The target is a methylated-DNA--[protein]-cysteine S-methyltransferase from Prevotellaceae, a type of protein that repairs alkylated DNA. The site combines two helical segments with neighboring loops, and the binder is a 116-residue nanobody.

Target sequence: MKSAAQIFTQPYHSPCGEMVLGDYAGKLCLCDWANGKHRRRNDQRIQHFFNARYVCGSTPLLQATAKELDAWFAGALVQFNLPLAMAGTPFQQRVWNALLATPYGQTTSYTDVARAAGCSNGVRAVAQAIGANSICIIVPCHRVIGLDGTLTGFAAGVSTKRFLLRIEGVDV

Starting nanobody, numbered sequentially rather than by an antibody scheme: QLQLVESGGGLVQAGGSMRLSCAASGTISNYSMGWHRQAPGKQRELVAKISSLGIVYDDSVKGRFTISRDNTKNTVYLQMNSLKVEDTAVYYCAALNFDQDYRLYWGQGTQVTVSS

Predicted structure:
């Protein structure tokens, strides 16, 4: 009987909420809100996708991730340089890659993300994929807002989304 | 309530230099201070940011622009060299409050126009 692979997890204490970081095989697979709306479902998806279990522990990747997050929250980093392992369907991964293309300090719409992901007619499914993002901040789902400028929704709540946007100089 | 007032904008020929200043009404030592710009028809974009952990620049201005701050005078500067027509925009000073509310403050902006 083979042992399940391991995802090393470590807490991260952000200025706007507690988060959990996760390392699968030297790549970041988890940066999620500890009490976020989708946390349990995200954990189940990630562990199933990698056939792995969470194990508490720090790694060089998680230390580097925490350092880059500290710099980002302090306004001293505009682009992350971390290897990612995205636990999702091919469609979800296309959506999350489209989010990565949204520049620091700018916003985009669900319609524009759908177009960028090759799914112009599937805005509702794209919104669901955006909401399923479990590598928050680094995959910048907070940059997607409604066409009218409304914050629409966020796994950690609208006040957290506003806070993240303000870090990047977006006035909401 | 922190107030920010930009000055130093105006008309300059391409290749020229200009220095913007941002005077704050209070102590800025705990703030992340920045310059943003907005050209007609575009979203406001980051130009430069300075905090206790360091300085960042947008790629379009690296090597040409320098942000600095004088905490004793509660003032932030943007030195702009080798200006291009593409740098034409309204330039805004921004402050992010690191205290409890993380509130974002803006100046009213100063026009920079770079003529060819």
């Amino acid at each position: 009987m083979k042992s399940a692979a391991q995802i090393f997890t470590q807490p991260y204490h952000s200025p706007c909420g507690e988060m959990v970081l996760g390392d699968y095989a030297g790549k970041l697979c988890l940066c999620d809100w500890a009490n976020g709306k989708h946390r349990r479902r995200n954990d189940q998806r990630i562990q199933h996708f990698f056939n792995a279990r969470y194990v508490c522990g720090s790694t060089p990747l998680l230390q580097a991730t925490a350092k880059e997050l500290d710099a980002w929250f302090a306004g001293a980093l505009v682009q992350f340089n971390l290897p990612l392992a995205m636990a999702g369907t091919p469609f979800q991964q296309r959506v999350w890659n489209a989010l990565l293309a949204t520049p620091y300090g700018q916003t985009t719409s669900y319609t524009d993300v759908a177009r960028a992901a090759g799914c112009s007619n599937g805005v509702r499914a794209v919104a669901q994929a955006i909401g399923a993002n479990s590598i928050c901040i680094i995959v910048p789902c907070h940059r997607v807002i409604g066409l009218d400028g409304t914050l629409t929704g966020f796994a950690a709540g609208v006040s957290t989304k506003r806070f993240l946007l303000r870090i990047e100089g977006v006035d909401v | 309530q922190l107030q920010l007032v930009e000055s130093g904008g105006g008309l300059v020929q391409a290749g020229g230099s200009m220095r913007l200043s941002c005077a704050a009404s209070g102590t800025i030592s705990n703030y992340s201070m920045g310059w943003h710009r907005q050209a007609p028809g575009k979203q406001r974009e980051l130009v430069a940011k300075i905090s206790s952990l360091g300085i960042v620049y947008d790629d379009s201005v690296k090597g040409r622009f320098t942000i600095s701050r004088d905490n004793t005078k509660n003032t932030v500067y943007l030195q702009m060299n080798s200006l291009k027509v593409e740098d034409t925009a309204v330039y805004y000073c921004a402050a992010l409050n690191f205290d409890q509310d993380y509130r974002l403050y803006w100046g009213q902006g100063t026009q920079v126009t770079v003529s060819s």

All structures here are models, and whether a substitution strengthens, weakens or maintains binding is computed, not measured.

At the start, the binder's CDR2 lies along target residues A74 to V78, and its K49 hydrogen bonds to target Y104 and the backbone of I167. From CDR3, L96, Y102 and L104 cover the target's F163, R166, I167 and G169, while F98 rests on target A74. Framework residues Q43, L46 and W106 extend the interface. Each variant is compared with its parent, the best design so far.

The first variant pairs S32V in CDR1 with D101E in CDR3, and it ranks higher. Before and after, position 32 only grazes target A74 and G75, and position 101 only grazes target R166. Binder Y102 loses its contact with target P15. These contacts don't explain the gain, and neither substitution can be credited alone. Both carry forward.

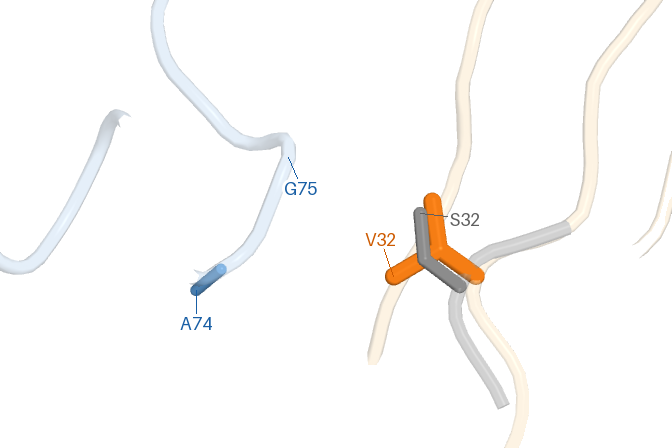
S32V beside target A74 and G75, with the old side chain gray, the new one orange and target residues blue. Only one of the repeated predictions is pictured each time, with dashes for its possible hydrogen bonds; the description keeps to bonds found in a majority of the models.

With V56T in CDR2 and Y102M in CDR3, computed binding goes down sharply. In the parent, V56 sits against target A76 and V78, and Y102 against target F163. The variant has no reliable pose, so its contacts can't tell us which change does the harm. The parent stays.

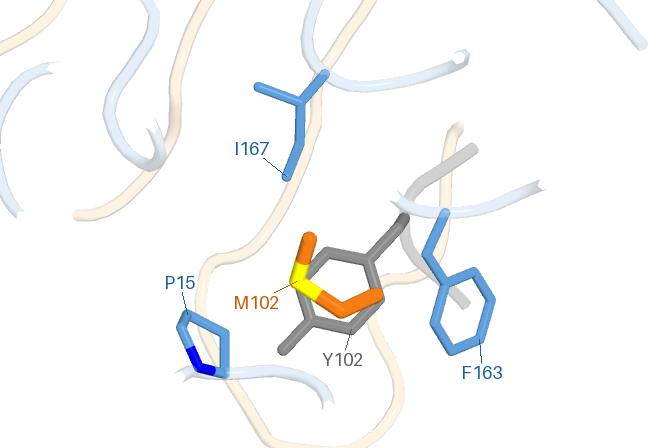
Y102M with target P15, F163 and I167.

V56Y alone is computed to be strongly unfavorable and is dropped. Again the nanobody can't be placed with confidence. Valine is a compact, nonpolar partner for target A76 and V78, and a tyrosine ring may simply be too large for that spot.

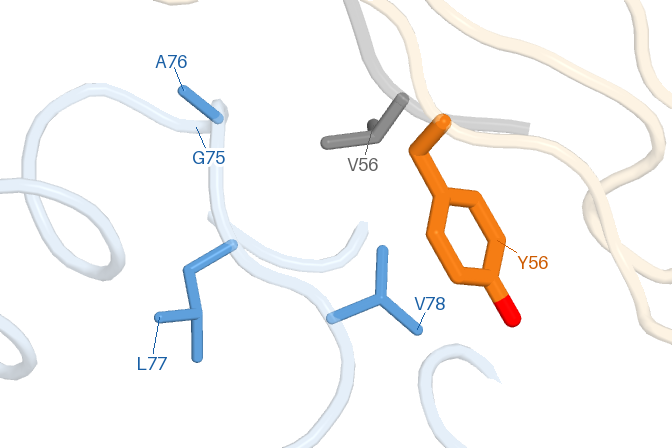
V56Y with target G75, A76, L77 and V78.

F98L, in CDR3, is expected to help a great deal. The phenylalanine lies against target F73 and A74, whereas leucine keeps only A74, and binder K49 comes off target G75. The gain evidently isn't a matter of added contact; perhaps a smaller, more flexible hydrophobe settles more easily against this helix end. This variant becomes the parent.

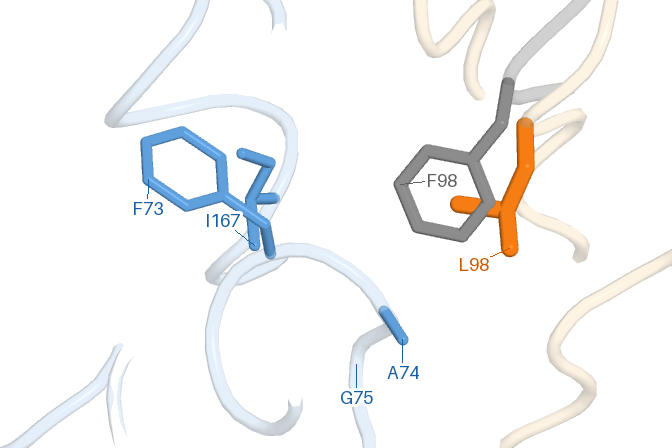
F98L with target F73, A74, G75 and I167.

Next door, D99G ranks far lower and is not kept. Neither residue has a lasting contact with the target, so the interface offers no explanation. Glycine may loosen CDR3, making its bound shape more costly to adopt.

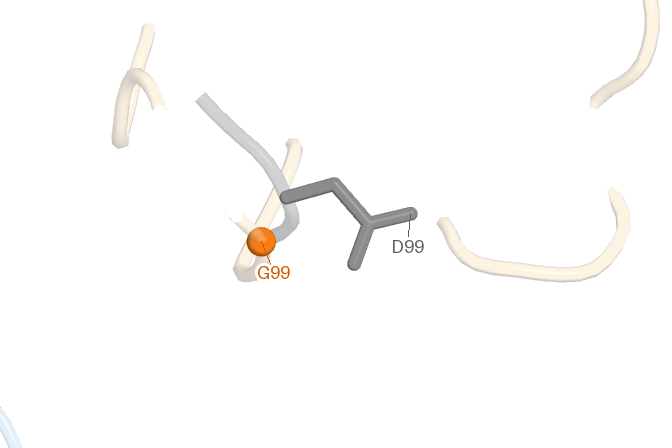
D99G, with no target residue near enough to be drawn.

Combining K49N in CDR2 with L104W in CDR3 is expected to hurt badly. The lysine leans on target Y104 and hydrogen bonds to it and to the I167 backbone; the shorter asparagine bonds to the target's G75 backbone instead. Tryptophan keeps the leucine's contact with target G169 and adds a hydrogen bond to the R166 backbone, while binder L96 loses target I167. Losing the lysine's reach is a plausible cause, though the tryptophan's bulk could also contribute. Neither is retained.

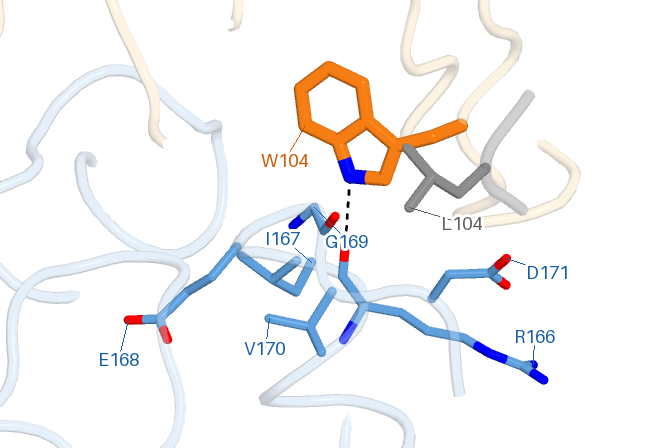
L104W with the target stretch from R166 to D171.

Computed binding goes down with E101W in CDR3. Glutamate brushes target F163 and R166, and tryptophan brushes only F163. An acid near that arginine may supply an attraction that the indole can't replace, and E101 stays.

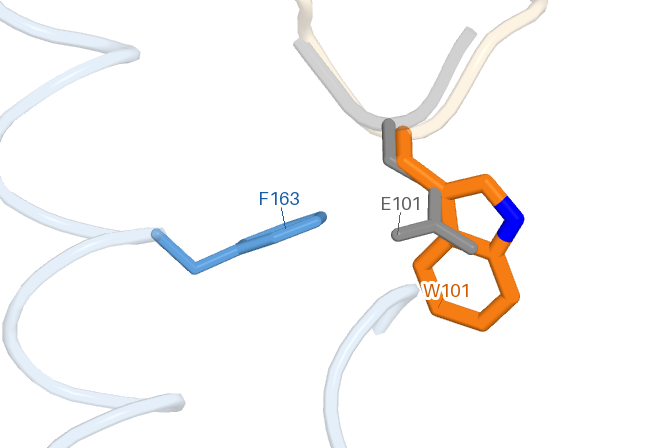
E101W with target F163.

The CDR2 pair K49T and S51W ranks far below the parent and is discarded. No dependable pose emerges. Threonine is probably too short for the lysine's hydrogen bonds to target Y104 and I167, and tryptophan may crowd target A74 and A76, which the serine only skims. Either could account for the loss.

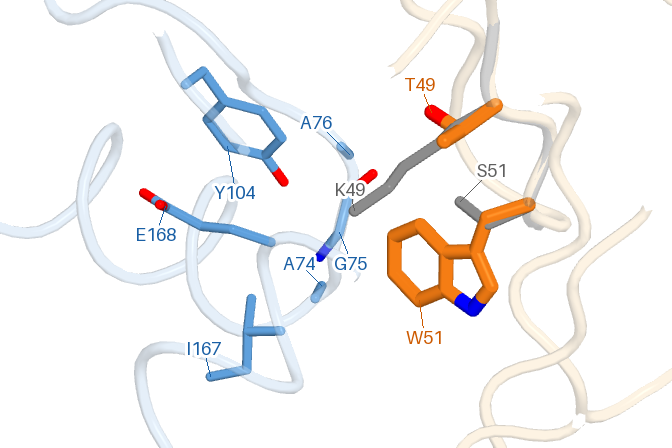
K49T and S51W laid onto the parent's pose, with target A74, G75, A76, Y104, I167 and E168.

Y57F in CDR2 together with Y102M leaves computed binding about the same. Either ring at 57 makes only glancing contact with target V78. In the parent's model, Y102 lies against target P15, F73, F163 and I167 and hydrogen bonds to the F73 backbone; methionine covers target F163, R166 and I167. The backbone of binder E101 gains a hydrogen bond to target R166, and binder W106 leaves target G169. Methionine appears to be an adequate hydrophobic replacement, which points to V56T as the likelier problem in the earlier pair, although the backgrounds differ. The parent is unchanged.

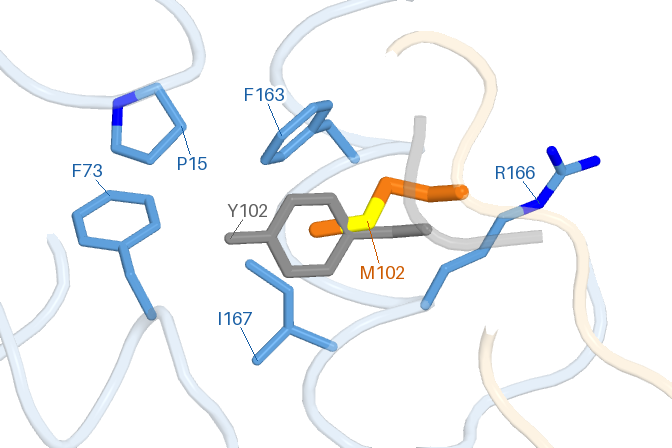
Y102M with target P15, F73, F163, R166 and I167.

N97D, in CDR3, is computed to be favorable. Neither side chain engages the target steadily, and the only change elsewhere is that binder W106 loses target G169, so the contacts leave the gain unexplained. The new charge might influence the loop's conformation or act at longer range. D97 joins the parent.

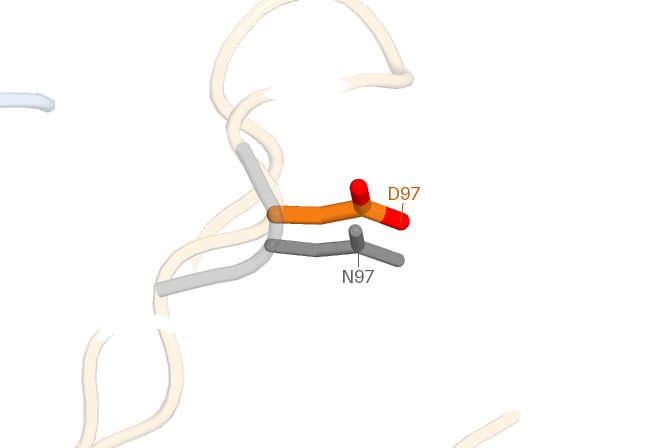
N97D, with no target residue within drawing range.

A variant carrying K49S and Y102W ranks far lower and is set aside. It yields no trustworthy pose. Serine is unlikely to reach the lysine's partners, target Y104 and I167, and tryptophan must fit where tyrosine now meets target C16, F163, R166 and I167. Every variant lacking K49 so far has fared poorly, so this one says little about tryptophan itself.

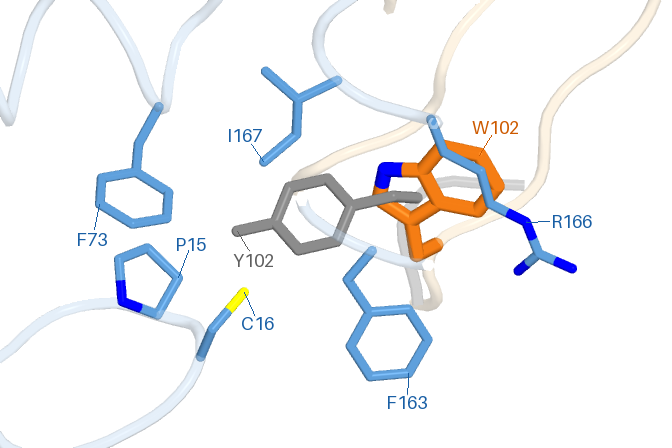
Y102W laid onto the parent's pose, with target P15, C16, F73, F163, R166 and I167.

Y102D by itself sends computed binding steeply down. The tyrosine's packing against target C16, F163, R166 and I167 disappears, leaving a backbone hydrogen bond to R166. Binder H36 and W106 pick up target G169 and D171, respectively, while binder L104 loses D171. A short carboxylate probably can't cover this largely nonpolar patch and is costly to shield from water, even beside an arginine. Tyrosine remains.

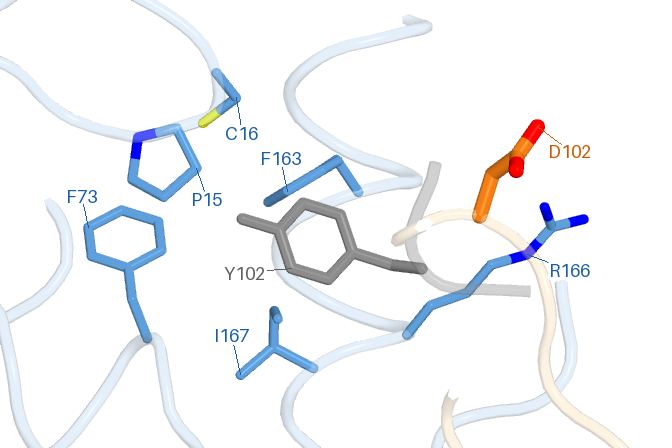
Y102D with target P15, C16, F73, F163, R166 and I167.

L53H in CDR2 with L96V in CDR3 is computed to be very unfavorable. Position 53 shifts from target A76 to A74. At 96, leucine reaches target I167, whereas valine loses it and only just meets R166. Uncovering I167 is a reasonable explanation, but the more polar histidine may share the blame. Both leucines stay.

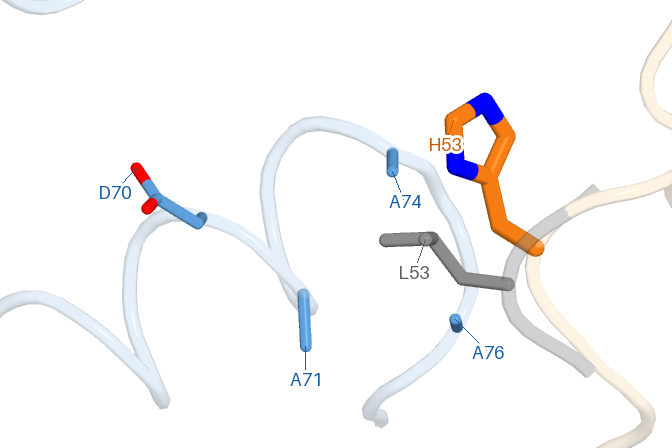
L53H with target D70, A71, A74 and A76.

Y102R ranks about level with the parent. Of the tyrosine's packing partners on the target (C16, F163, R166 and I167), arginine keeps F163. It also hydrogen bonds to the target's P15 backbone and, through its own backbone, to R166. Binder H36, L96 and L98 gain target G169, R166 and F163, respectively, and binder L104 loses target D171. Tyrosine, methionine and arginine all reach F163 while aspartate doesn't, which suggests that length and some nonpolar surface matter more than a ring. The substitution is not adopted.

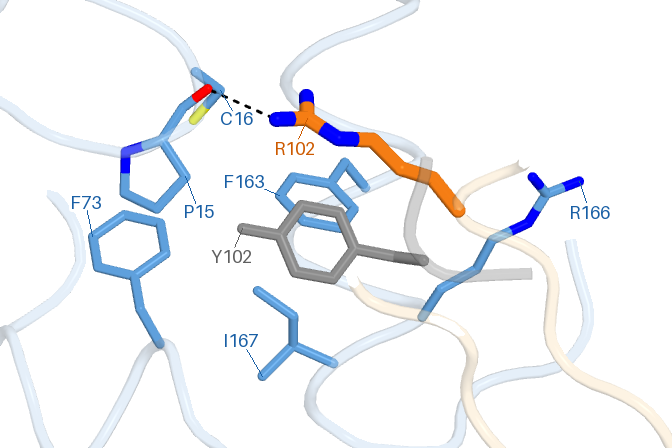
Y102R with target P15, C16, F73, F163, R166 and I167.

L53V is expected to make little difference. Valine rests on target A76 as leucine does, and binder W106 regains target G169. A smaller aliphatic side chain seems sufficient here, but the parent keeps its leucine.

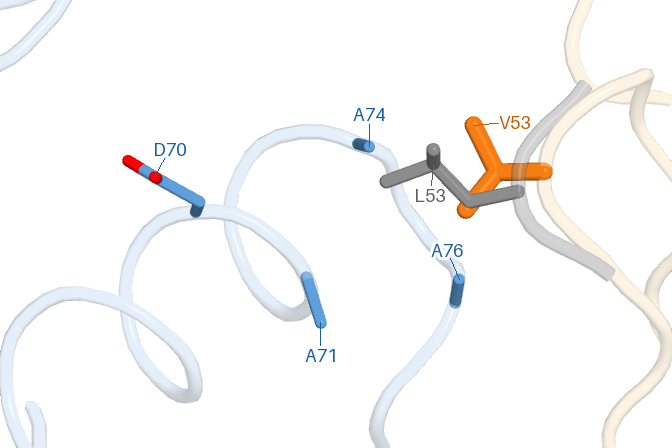
L53V with target D70, A71, A74 and A76.

The best design overall carries S32V, N97D, F98L and D101E. It ranks far higher than the start, and its interface is predicted with confidence.

Final sequence: QLQLVESGGGLVQAGGSMRLSCAASGTISNYVMGWHRQAPGKQRELVAKISSLGIVYDDSVKGRFTISRDNTKNTVYLQMNSLKVEDTAVYYCAALDLDQEYRLYWGQGTQVTVSS

In its model, binder V32 sits against target G75 and binder L98 against target A74. Binder E101 lies on target F163 and hydrogen bonds through its backbone to target R166.

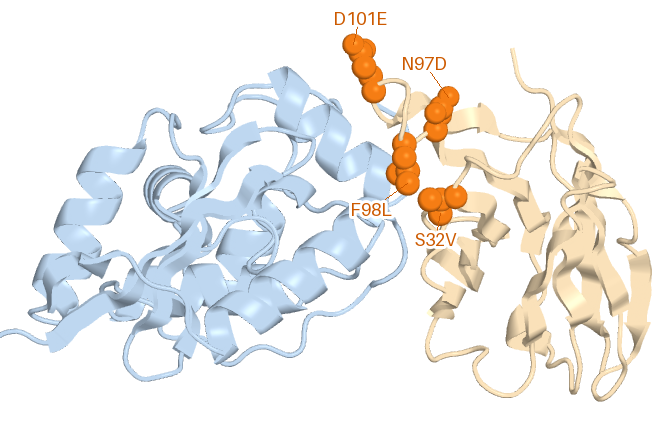
The final complex, with the target pale blue, the binder pale orange and the side chains that differ from the start as orange spheres.

For this target, the predictions favor modestly sized aliphatic side chains along its A74 to V78 stretch: leucine over phenylalanine at binder position 98, leucine or valine at 53, and valine at 56. Over the target's F163 and I167, they favor leucine at binder position 96 and a long side chain at 102, where tyrosine, arginine and methionine (tested alongside Y57F) rank similarly. Binder K49 appears to be the polar anchor, bridging target Y104 and the I167 backbone, although the evidence for both K49 and L96 comes from paired substitutions.

Around that core, the predictions favor aspartate at binder positions 97 and 99, despite their lack of steady target contact, and V32 together with E101. They argue against tyrosine and probably threonine at 56, glycine at 99, tryptophan at 101, aspartate at 102 and, most likely, a short side chain at 49.